# Swapping residues in a nanobody against a bacterial ABM domain-containing protein

The target is a bacterial ABM domain-containing protein: MFLVIWKFEINEKLQKEFEELYGQNGKWVKLFKNDNSYIKTELIKDISQPNIYVTIDHWKSKSIYEKFLKESKVQFEIIDQEGEGLTKSEIKIGWFETLENI

The starting binder is a nanobody, numbered sequentially rather than by an antibody scheme: QVQLVESGGGLVQPGGSLRLSCAASGFTFSNRDMGWFRQDPGKEREFVAALEASNGNTAYADSVKGRFTISRDNAKNTLYLQMNNPKPEDTAVYYCARLLAFATGWSEEFFDYWGQGTQVTVSS

Folding the sequences together gives this model.
């Protein structure tokens, strides 16, 4: 399983808009669901820092995710532009693979 | 409007040095991964270097490792390429580019905005 993890500091005045765009019914998840290798997105909030959010996107493999990005580049750009200004910072935590035989 | 404007190109002697600059505007520069590509006329663009915004990690093409250094100044919204010990084969148009959000690699196809390019010519 391949994971993409991001951390966001949001603009407090735009919390509802951020949650709408990045949440389960938002445009990001709707776009990702067009590919069979997409599994799920978790949008989570830091208990101690209410303006801090993390997304965890679950995909079957890195190579299929990369193919999806190439094919959907225009849609990624459009949604990315819609989200401009919702966040004060966006930090890529990284790309991860689950360990199978631990 | 996203804009990337390269500058600092020109003629340089082999073994000398040159620093390219890329002025960025229209987006939150400090949030975005950035890269440099180069191209000879009639050929495909070639990856040169990339810099991750979150952690400062760099990647370089093998042909430039140890000679070129990518860096950024977030206060100036500027990306840099320091070119040390340039060779004649480094002659090209150099492009600054911004990585698409959520991209996981440095393939040319993952970059969504490009500058106009700046010519670098290495001669004796």
């Amino acid at each position: 399983m391949f994971l993409v993890i991001w951390k966001f500091e949001i603009n407090e005045k735009l919390q509802k808009e951020f949650e709408e765009l990045y949440g389960q019914n938002g445009k990001w998840v709707k776009l990702f669901k067009n590919d069979n290798s997409y599994i799920k997105t978790e949008l989570i909030k830091d208990i101690s820092q209410p303006n801090i959010y993390v997304t965890i996107d679950h995909w079957k493999s890195k190579s299929i995710y990369e193919k999806f990005l190439k094919e959907s580049k225009v849609q990624f750009e459009i949604i990315d532009q819609e989200g401009e200004g919702l966040t004060k910072s966006e930090i890529k935590i990284g790309w991860f693979e689950t360990l199978e035989n631990i | 409007q996203v804009q990337l404007v390269e500058s600092g190109g020109g003629l340089v002697q082999p073994g000398g040095s040159l620093r390219l600059s890329c002025a960025a505007s229209g987006f939150t520069f400090s949030n975005r991964d950035m890269g440099w590509f180069r191209q000879d006329p009639g050929k495909e663009r070639e990856f040169v270097a990339a810099l991750e915004a979150s952690n400062g990690n760099t990647a370089y093409a093998d042909s430039v490792k140890g000679r070129f250094t990518i860096s950024r100044d977030n206060a100036k919204n500027t990306l840099y390429l320091q070119m040390n010990n340039p060779k004649p084969e480094d002659t090209a148009v150099y492009y600054c580019a911004r990585l698409l959000a959520f991209a996981t690699g440095w393939s040319e196809e993952f970059f969504d905005y490009w500058g106009q390019g700046t010519q670098v010519t290495v001669s004796s």

All structures and outcomes here are computed predictions, and none has been tested by experiment.

1. Asn55Ser shortens a residue in the binder's CDR2 loop that has no lasting contact with the target. The swap appears to have no effect on predicted binding. Serine does not engage the target either, which probably explains why the change matters so little. The starting design remains the running best.

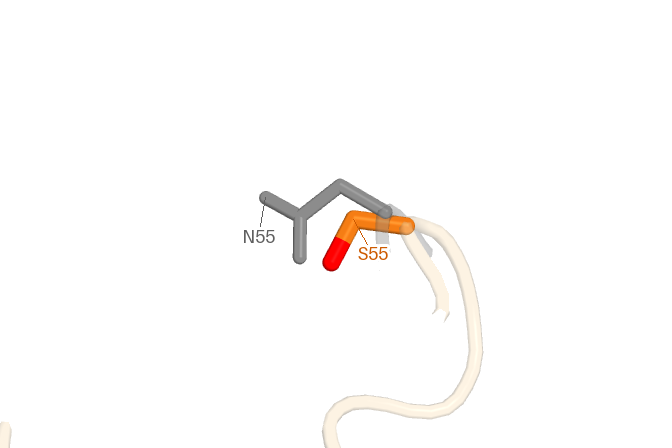
Asn55Ser, with the old side chain in gray and the new one in orange; target residues, blue in the close-ups, are too distant to be drawn here. Each close-up shows one of several predicted models, with close polar atoms joined by dashes; the description keeps to bonds found in a majority of the models.

2. Thr104Val alters a CDR3 residue that rests against the target's Phe2, Tyr65 and Trp95 and hydrogen-bonds to its Glu66. The variant is predicted to bind the target about as well, and is not kept. Valine has a methyl in place of the hydroxyl, so the hydrogen bond goes, but it keeps the aromatic neighbours and lies against target Lys62 and Glu66. Either that bond is worth little or the added packing makes up for it.

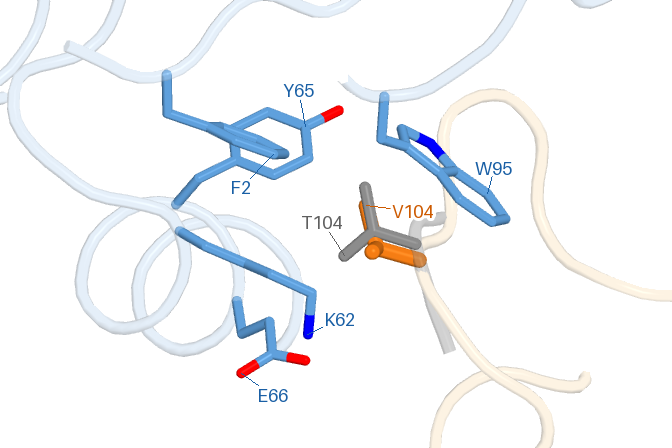
Thr104Val among target residues Phe2, Lys62, Tyr65, Glu66 and Trp95.

3. Thr104Asp puts a negative charge in place of the same threonine, next to target Phe2, Tyr65, Glu66 and Trp95. Swap it in and the design ends up a far stronger binder in the prediction. Aspartate stays against target Trp95, leaves the other partners and forms a salt bridge with target Lys92. Elsewhere, binder Phe102 gains contact with target Val4 and Phe8, while binder Ser54 loses a hydrogen bond and Glu109 a salt bridge. The gain plausibly comes from the new charge pair and a better-seated Phe102. This variant becomes the running best.

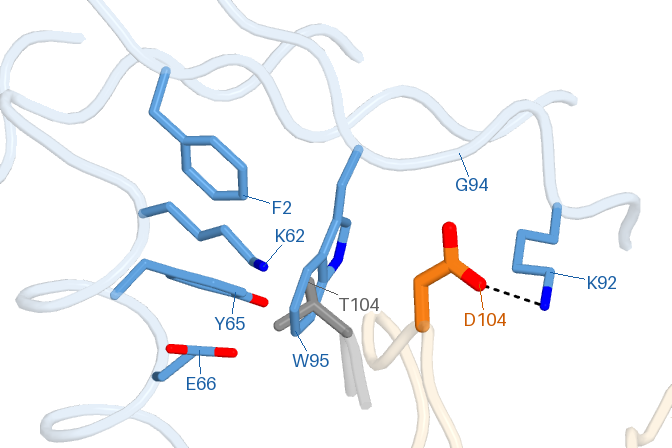
Thr104Asp with target residues including Tyr65, Glu66, Lys92 and Trp95.

4. Phe102Tyr adds a hydroxyl to a CDR3 ring that sits in a pocket formed by the target's Val4, Trp6, Phe8, Trp28 and Phe76. By the prediction, it probably leaves the binder holding the target far less tightly. Tyrosine keeps the hydrogen bonds from its backbone to target Tyr65 and Trp95 and reaches Phe32, but loses Val4 and Phe8. A hydroxyl is costly to bury among nonpolar side chains, and it may also shift the ring. Phenylalanine stays.

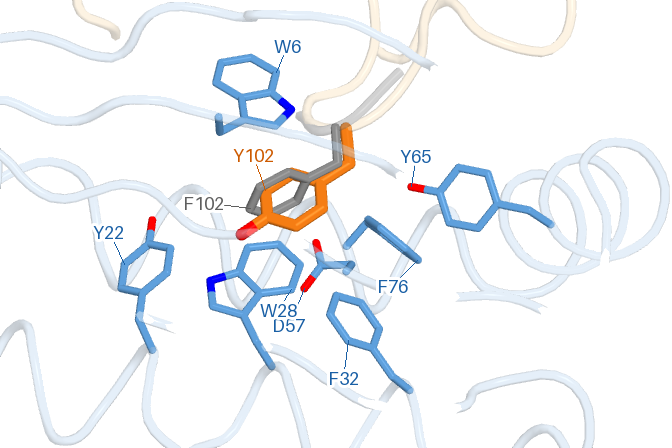
Phe102Tyr with target residues including Trp6, Trp28, Phe32 and Phe76.

5. Leu100Tyr enlarges a CDR3 residue lying against Leu69, Lys73 and Phe76 on a helical stretch of the target. The swap appears to impair modelled binding severely. Tyrosine still meets Leu69 and Lys73 but loses Phe76, and the backbone of binder Phe111 no longer hydrogen-bonds to target Lys73. The rigid ring probably fits this space poorly and disturbs the surrounding loop, so leucine is retained.

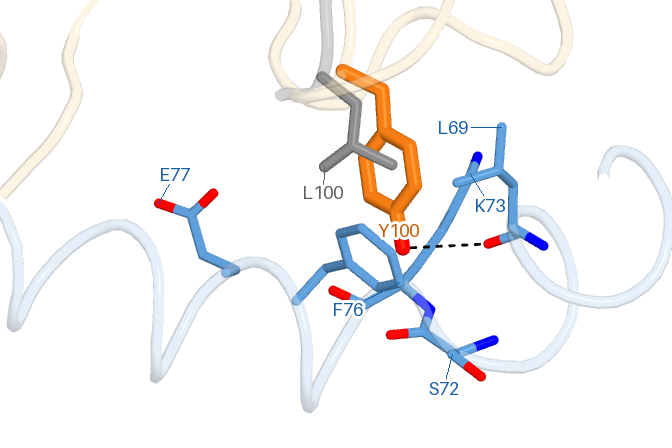
Leu100Tyr beside target residues Leu69, Ser72, Lys73, Phe76 and Glu77.

6. Tyr113Pro replaces a residue at the end of CDR3 that has no consistent partner on the target. The variant is predicted to bind the target better. Proline itself only grazes target Glu77, but binder Arg98 gains a salt bridge to that glutamate, binder Leu100 trades target Phe76 for Glu77, and binder Ala101 meets target Trp28. Binder Asp112 is also no longer close to the like charge of target Asp80. Because proline restricts the backbone, it may help by setting the loop's shape. The swap joins Thr104Asp in the running best.

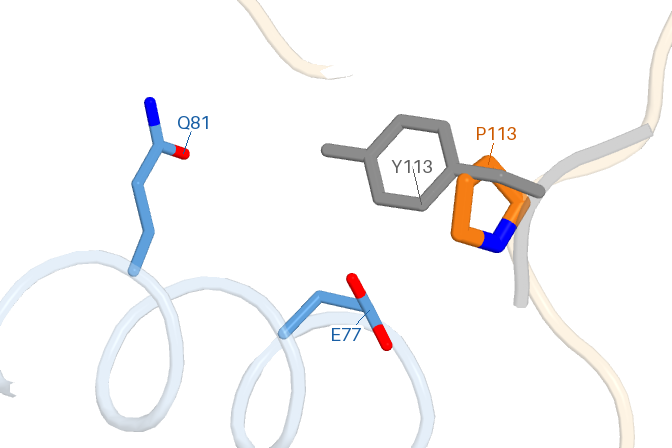
Tyr113Pro near target residues Glu77 and Gln81.

7. Arg98His changes the CDR3 arginine that now forms salt bridges with the target's Glu77 and Asp80. With this swap the design ends up a much weaker predicted binder. Histidine only brushes Glu77, and the salt bridges vanish. Being shorter and mostly uncharged at neutral pH, it is probably a poor partner for this acidic patch. The running best keeps arginine.

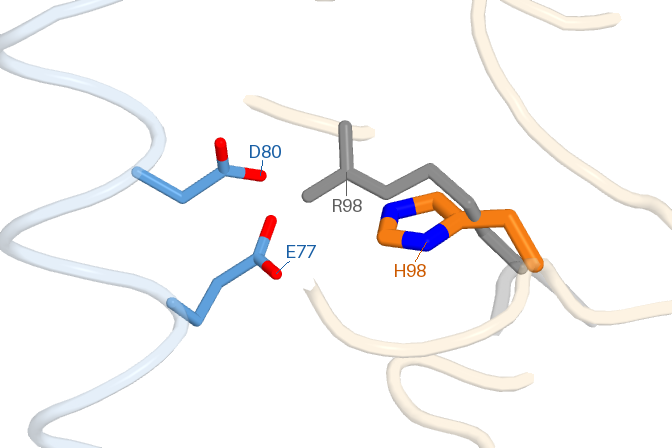
Arg98His with target residues Glu77 and Asp80.

8. Phe110His puts a smaller, more polar ring at a CDR3 position touching target Glu66, Leu69 and Trp95. It probably leaves the binder holding on about as tightly, as modelled. Histidine keeps Trp95, gives up Leu69 and hydrogen-bonds to Glu66, so a polar contact may offset the lost packing. The swap is not carried forward.

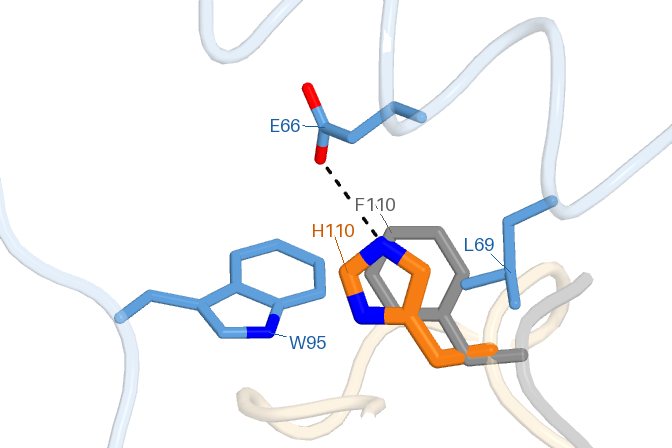
Phe110His with target residues Glu66, Leu69 and Trp95.

9. Phe111Val shrinks a CDR3 residue whose only link to the target is a hydrogen bond from its backbone to Lys73. The swap appears to damage predicted binding greatly and is dropped. The variant cannot be placed reliably on the target, so there are no new contacts to explain the result. One possibility is that the phenyl ring supports the CDR3 loop from within the nanobody.

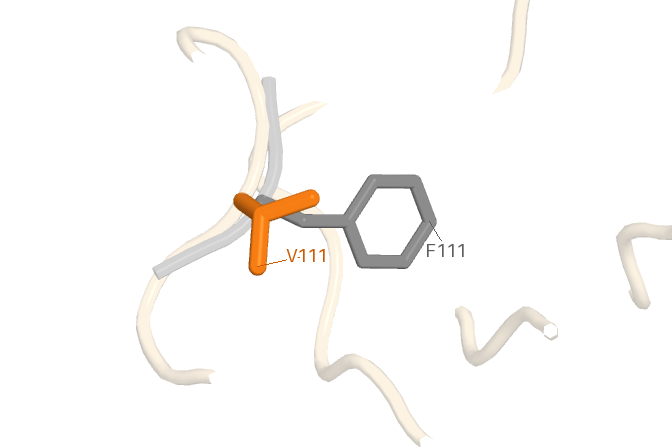
Phe111Val, with no target residue near enough to be drawn.

10. Phe102Trp brings a larger ring to the pocket, where phenylalanine now touches target Val4, Trp6, Phe8, Tyr22, Trp28 and Phe76. The variant is computed to bind the target far worse. No trustworthy bound arrangement emerges, so the cause is uncertain. Taken with the tyrosine result, it suggests a pocket with little room beyond what phenylalanine fills. The running best is unchanged.

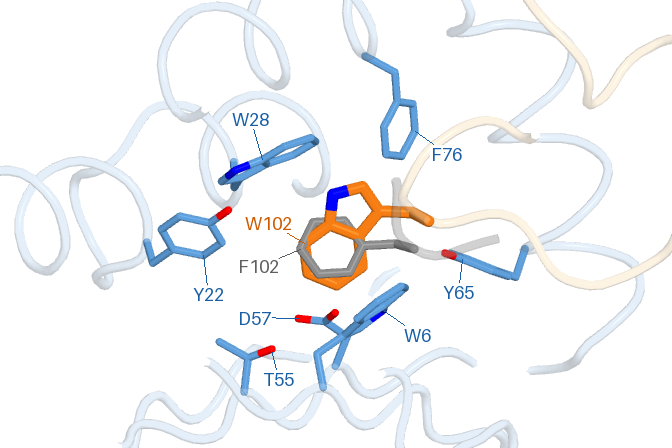
Phe102Trp with target residues including Trp6, Tyr22, Trp28 and Phe76.

11. Ser54Asn, Ala101Lys and Glu109Asp arrive together. In CDR2, Ser54 rests on target Ile91. In CDR3, Ala101 touches target Trp28 and Asp80, while Glu109 lies against target Lys70 and hydrogen-bonds through its backbone to Lys73. Swap in all three and the design ends up a stronger predicted binder. Asn54 keeps Ile91 and adds a hydrogen bond to the backbone of target Lys92. Lys101 forms salt bridges with target Asp80 and Glu90 and a hydrogen bond to Tyr22. Asp109 forms a salt bridge with Lys70, and the backbone bond to Lys73 passes to binder Glu108. Better matching of charges and polar groups is the likely reason, though no swap can be credited alone. All three enter the running best.

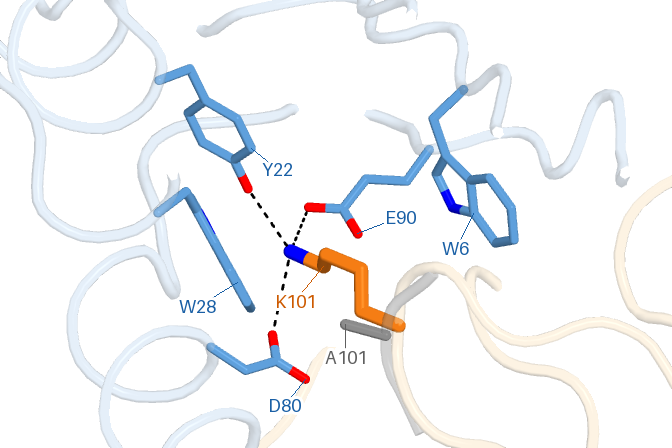
Ala101Lys with target residues Trp6, Tyr22, Trp28, Asp80 and Glu90.

12. Asp104Thr restores the original residue where aspartate pairs with target Lys92, lies against Trp95 and hydrogen-bonds to that tryptophan's backbone. The swap is expected to leave the binder gripping the target far less tightly. Threonine returns to target Phe2, Tyr65 and Glu66, while binder Phe102 loses target Phe8 and Tyr22 and its backbone bond to Trp95. This supports the idea that aspartate both supplies a charge pair and helps seat Phe102. Asp104 stays.

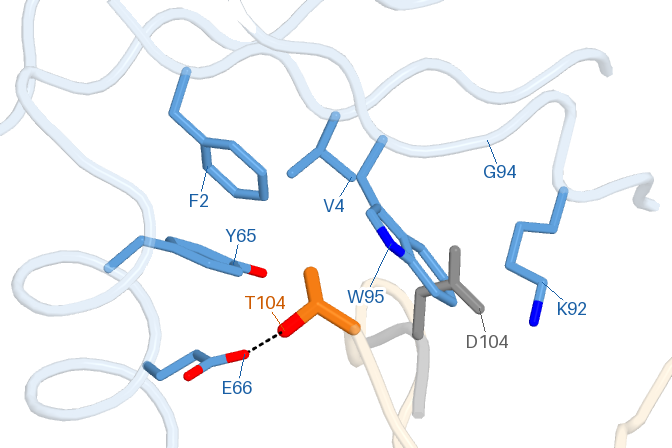
Asp104Thr with target residues including Phe2, Tyr65, Glu66, Lys92 and Trp95.

13. Leu100Phe places an aromatic ring where leucine now sits against target Lys73 and Glu77. It appears to weaken computed binding sharply, and is not kept. The prediction settles on no dependable placement from which to read contacts. Since tyrosine also fares badly here, the bulk or shape of the ring is a likelier problem than tyrosine's hydroxyl.

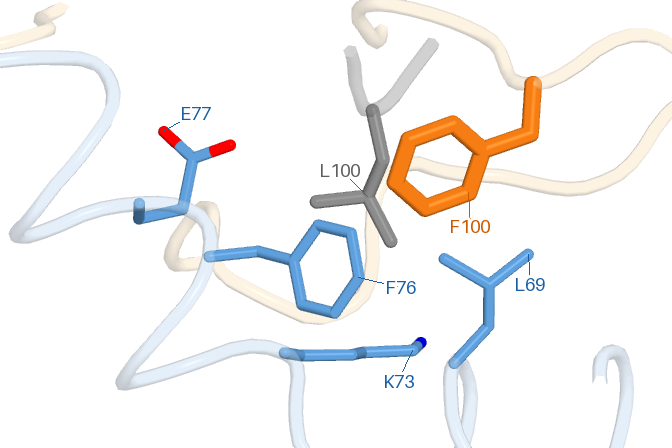
Leu100Phe laid onto the earlier design's pose, with target residues Leu69, Lys73, Phe76 and Glu77.

14. Asn31His changes a CDR1 residue that lies along Ser89 and Glu90 of a target strand and hydrogen-bonds to the backbone of Glu90. The variant is predicted to bind about as well as the running best. Histidine keeps those neighbours and bonds to the backbone of target Lys88 instead, apparently an even trade. Asparagine is retained.

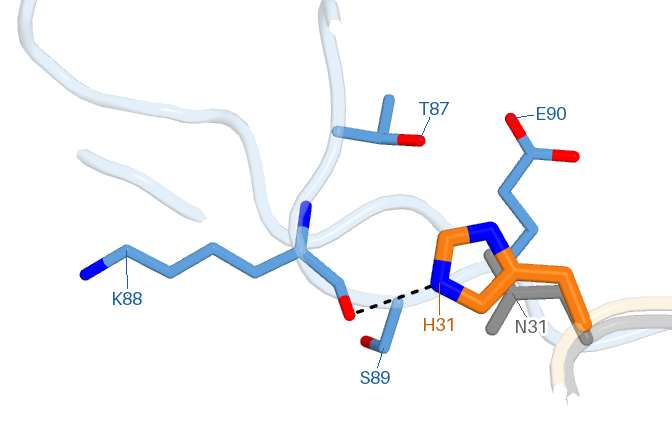
Asn31His beside target residues Thr87, Lys88, Ser89 and Glu90.

15. Phe102Glu puts an acid where the ring is enclosed by target Val4, Trp6, Phe8, Tyr22, Trp28, Phe32 and Phe76. Make this swap and the modelled binder ends up far weaker. Of that pocket, glutamate touches only Phe76, and it lies near the like charge of target Asp80. The salt bridges from binder Arg32 to target Asp80 and from binder Asp33 to target Lys92 also disappear. Lost nonpolar packing and charge repulsion probably combine to unsettle the wider interface. The swap is discarded.

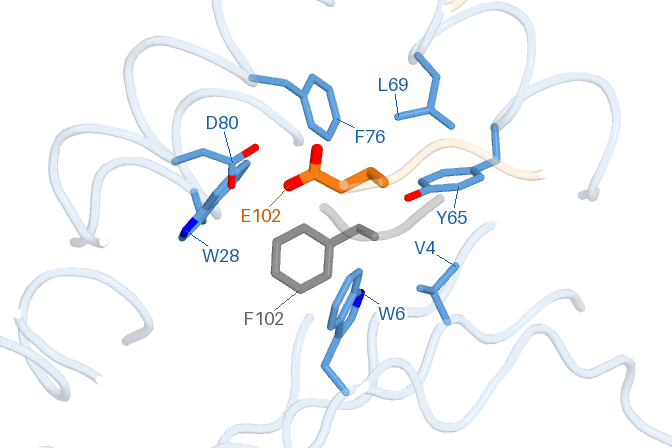
Phe102Glu with target residues including Val4, Trp6, Trp28, Phe76 and Asp80.

16. Phe102Arg brings a positive charge to the same largely aromatic pocket. According to the prediction, it probably leaves the binder attached far less tightly. Arginine keeps much of the packing and forms a salt bridge with target Asp57, but loses Trp6 and Phe8, and binder Asn31 loses its bond to the backbone of target Glu90. The salt bridge seems not to repay the cost of burying a charge and removing a well-fitted ring. Phenylalanine remains.

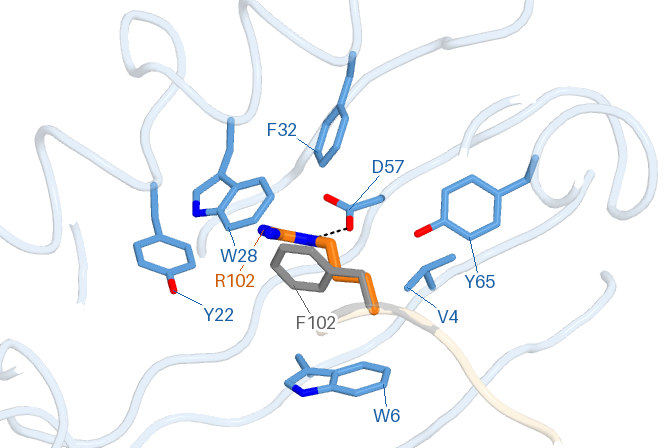
Phe102Arg with target residues including Trp6, Tyr22, Trp28, Phe32 and Asp57.

The best design overall is variant 11, which carries Ser54Asn, Ala101Lys, Thr104Asp, Glu109Asp and Tyr113Pro. It is predicted to bind far better than the starting nanobody, and its interface is modelled with confidence.

Its sequence is: QVQLVESGGGLVQPGGSLRLSCAASGFTFSNRDMGWFRQDPGKEREFVAALEANNGNTAYADSVKGRFTISRDNAKNTLYLQMNNPKPEDTAVYYCARLLKFADGWSEDFFDPWGQGTQVTVSS

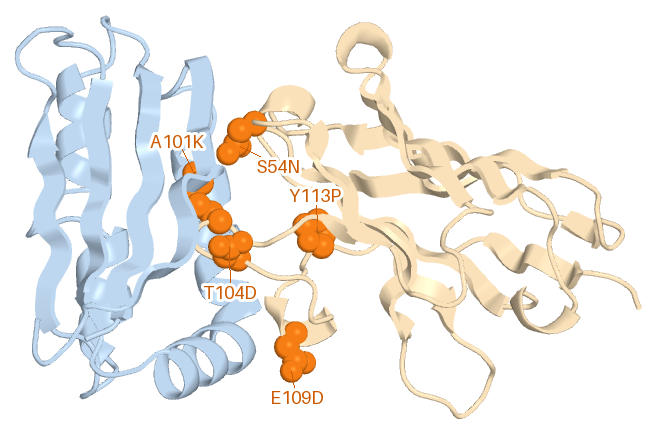
The whole final complex, with the target in pale blue, the binder in pale orange and the side chains that differ from the start as orange spheres.

Against this target, the predictions favor a snug nonpolar anchor surrounded by matched charges. The anchor is binder Phe102, in the pocket that includes target Trp6, Phe8, Trp28 and Phe76, with Leu100 against the neighbouring helical surface. The best-supported charges are binder Asp104, which joins Asp33 and Glu52 around target Lys92, and binder Arg98, which faces target Glu77 and Asp80. The binder's positive Lys101, negative Asp109 and polar Asn54 are favored as a group. Pro113 and Phe111 are also preferred although their side chains make little or no contact, perhaps because they shape CDR3.

Binder positions 31, 55 and 110 tolerate the one alternative tried at each. The changes predicted to hurt are a larger or charged side chain at 102, an aromatic ring at 100, a small one such as valine at 111, and loss of the charge at 98 or 104.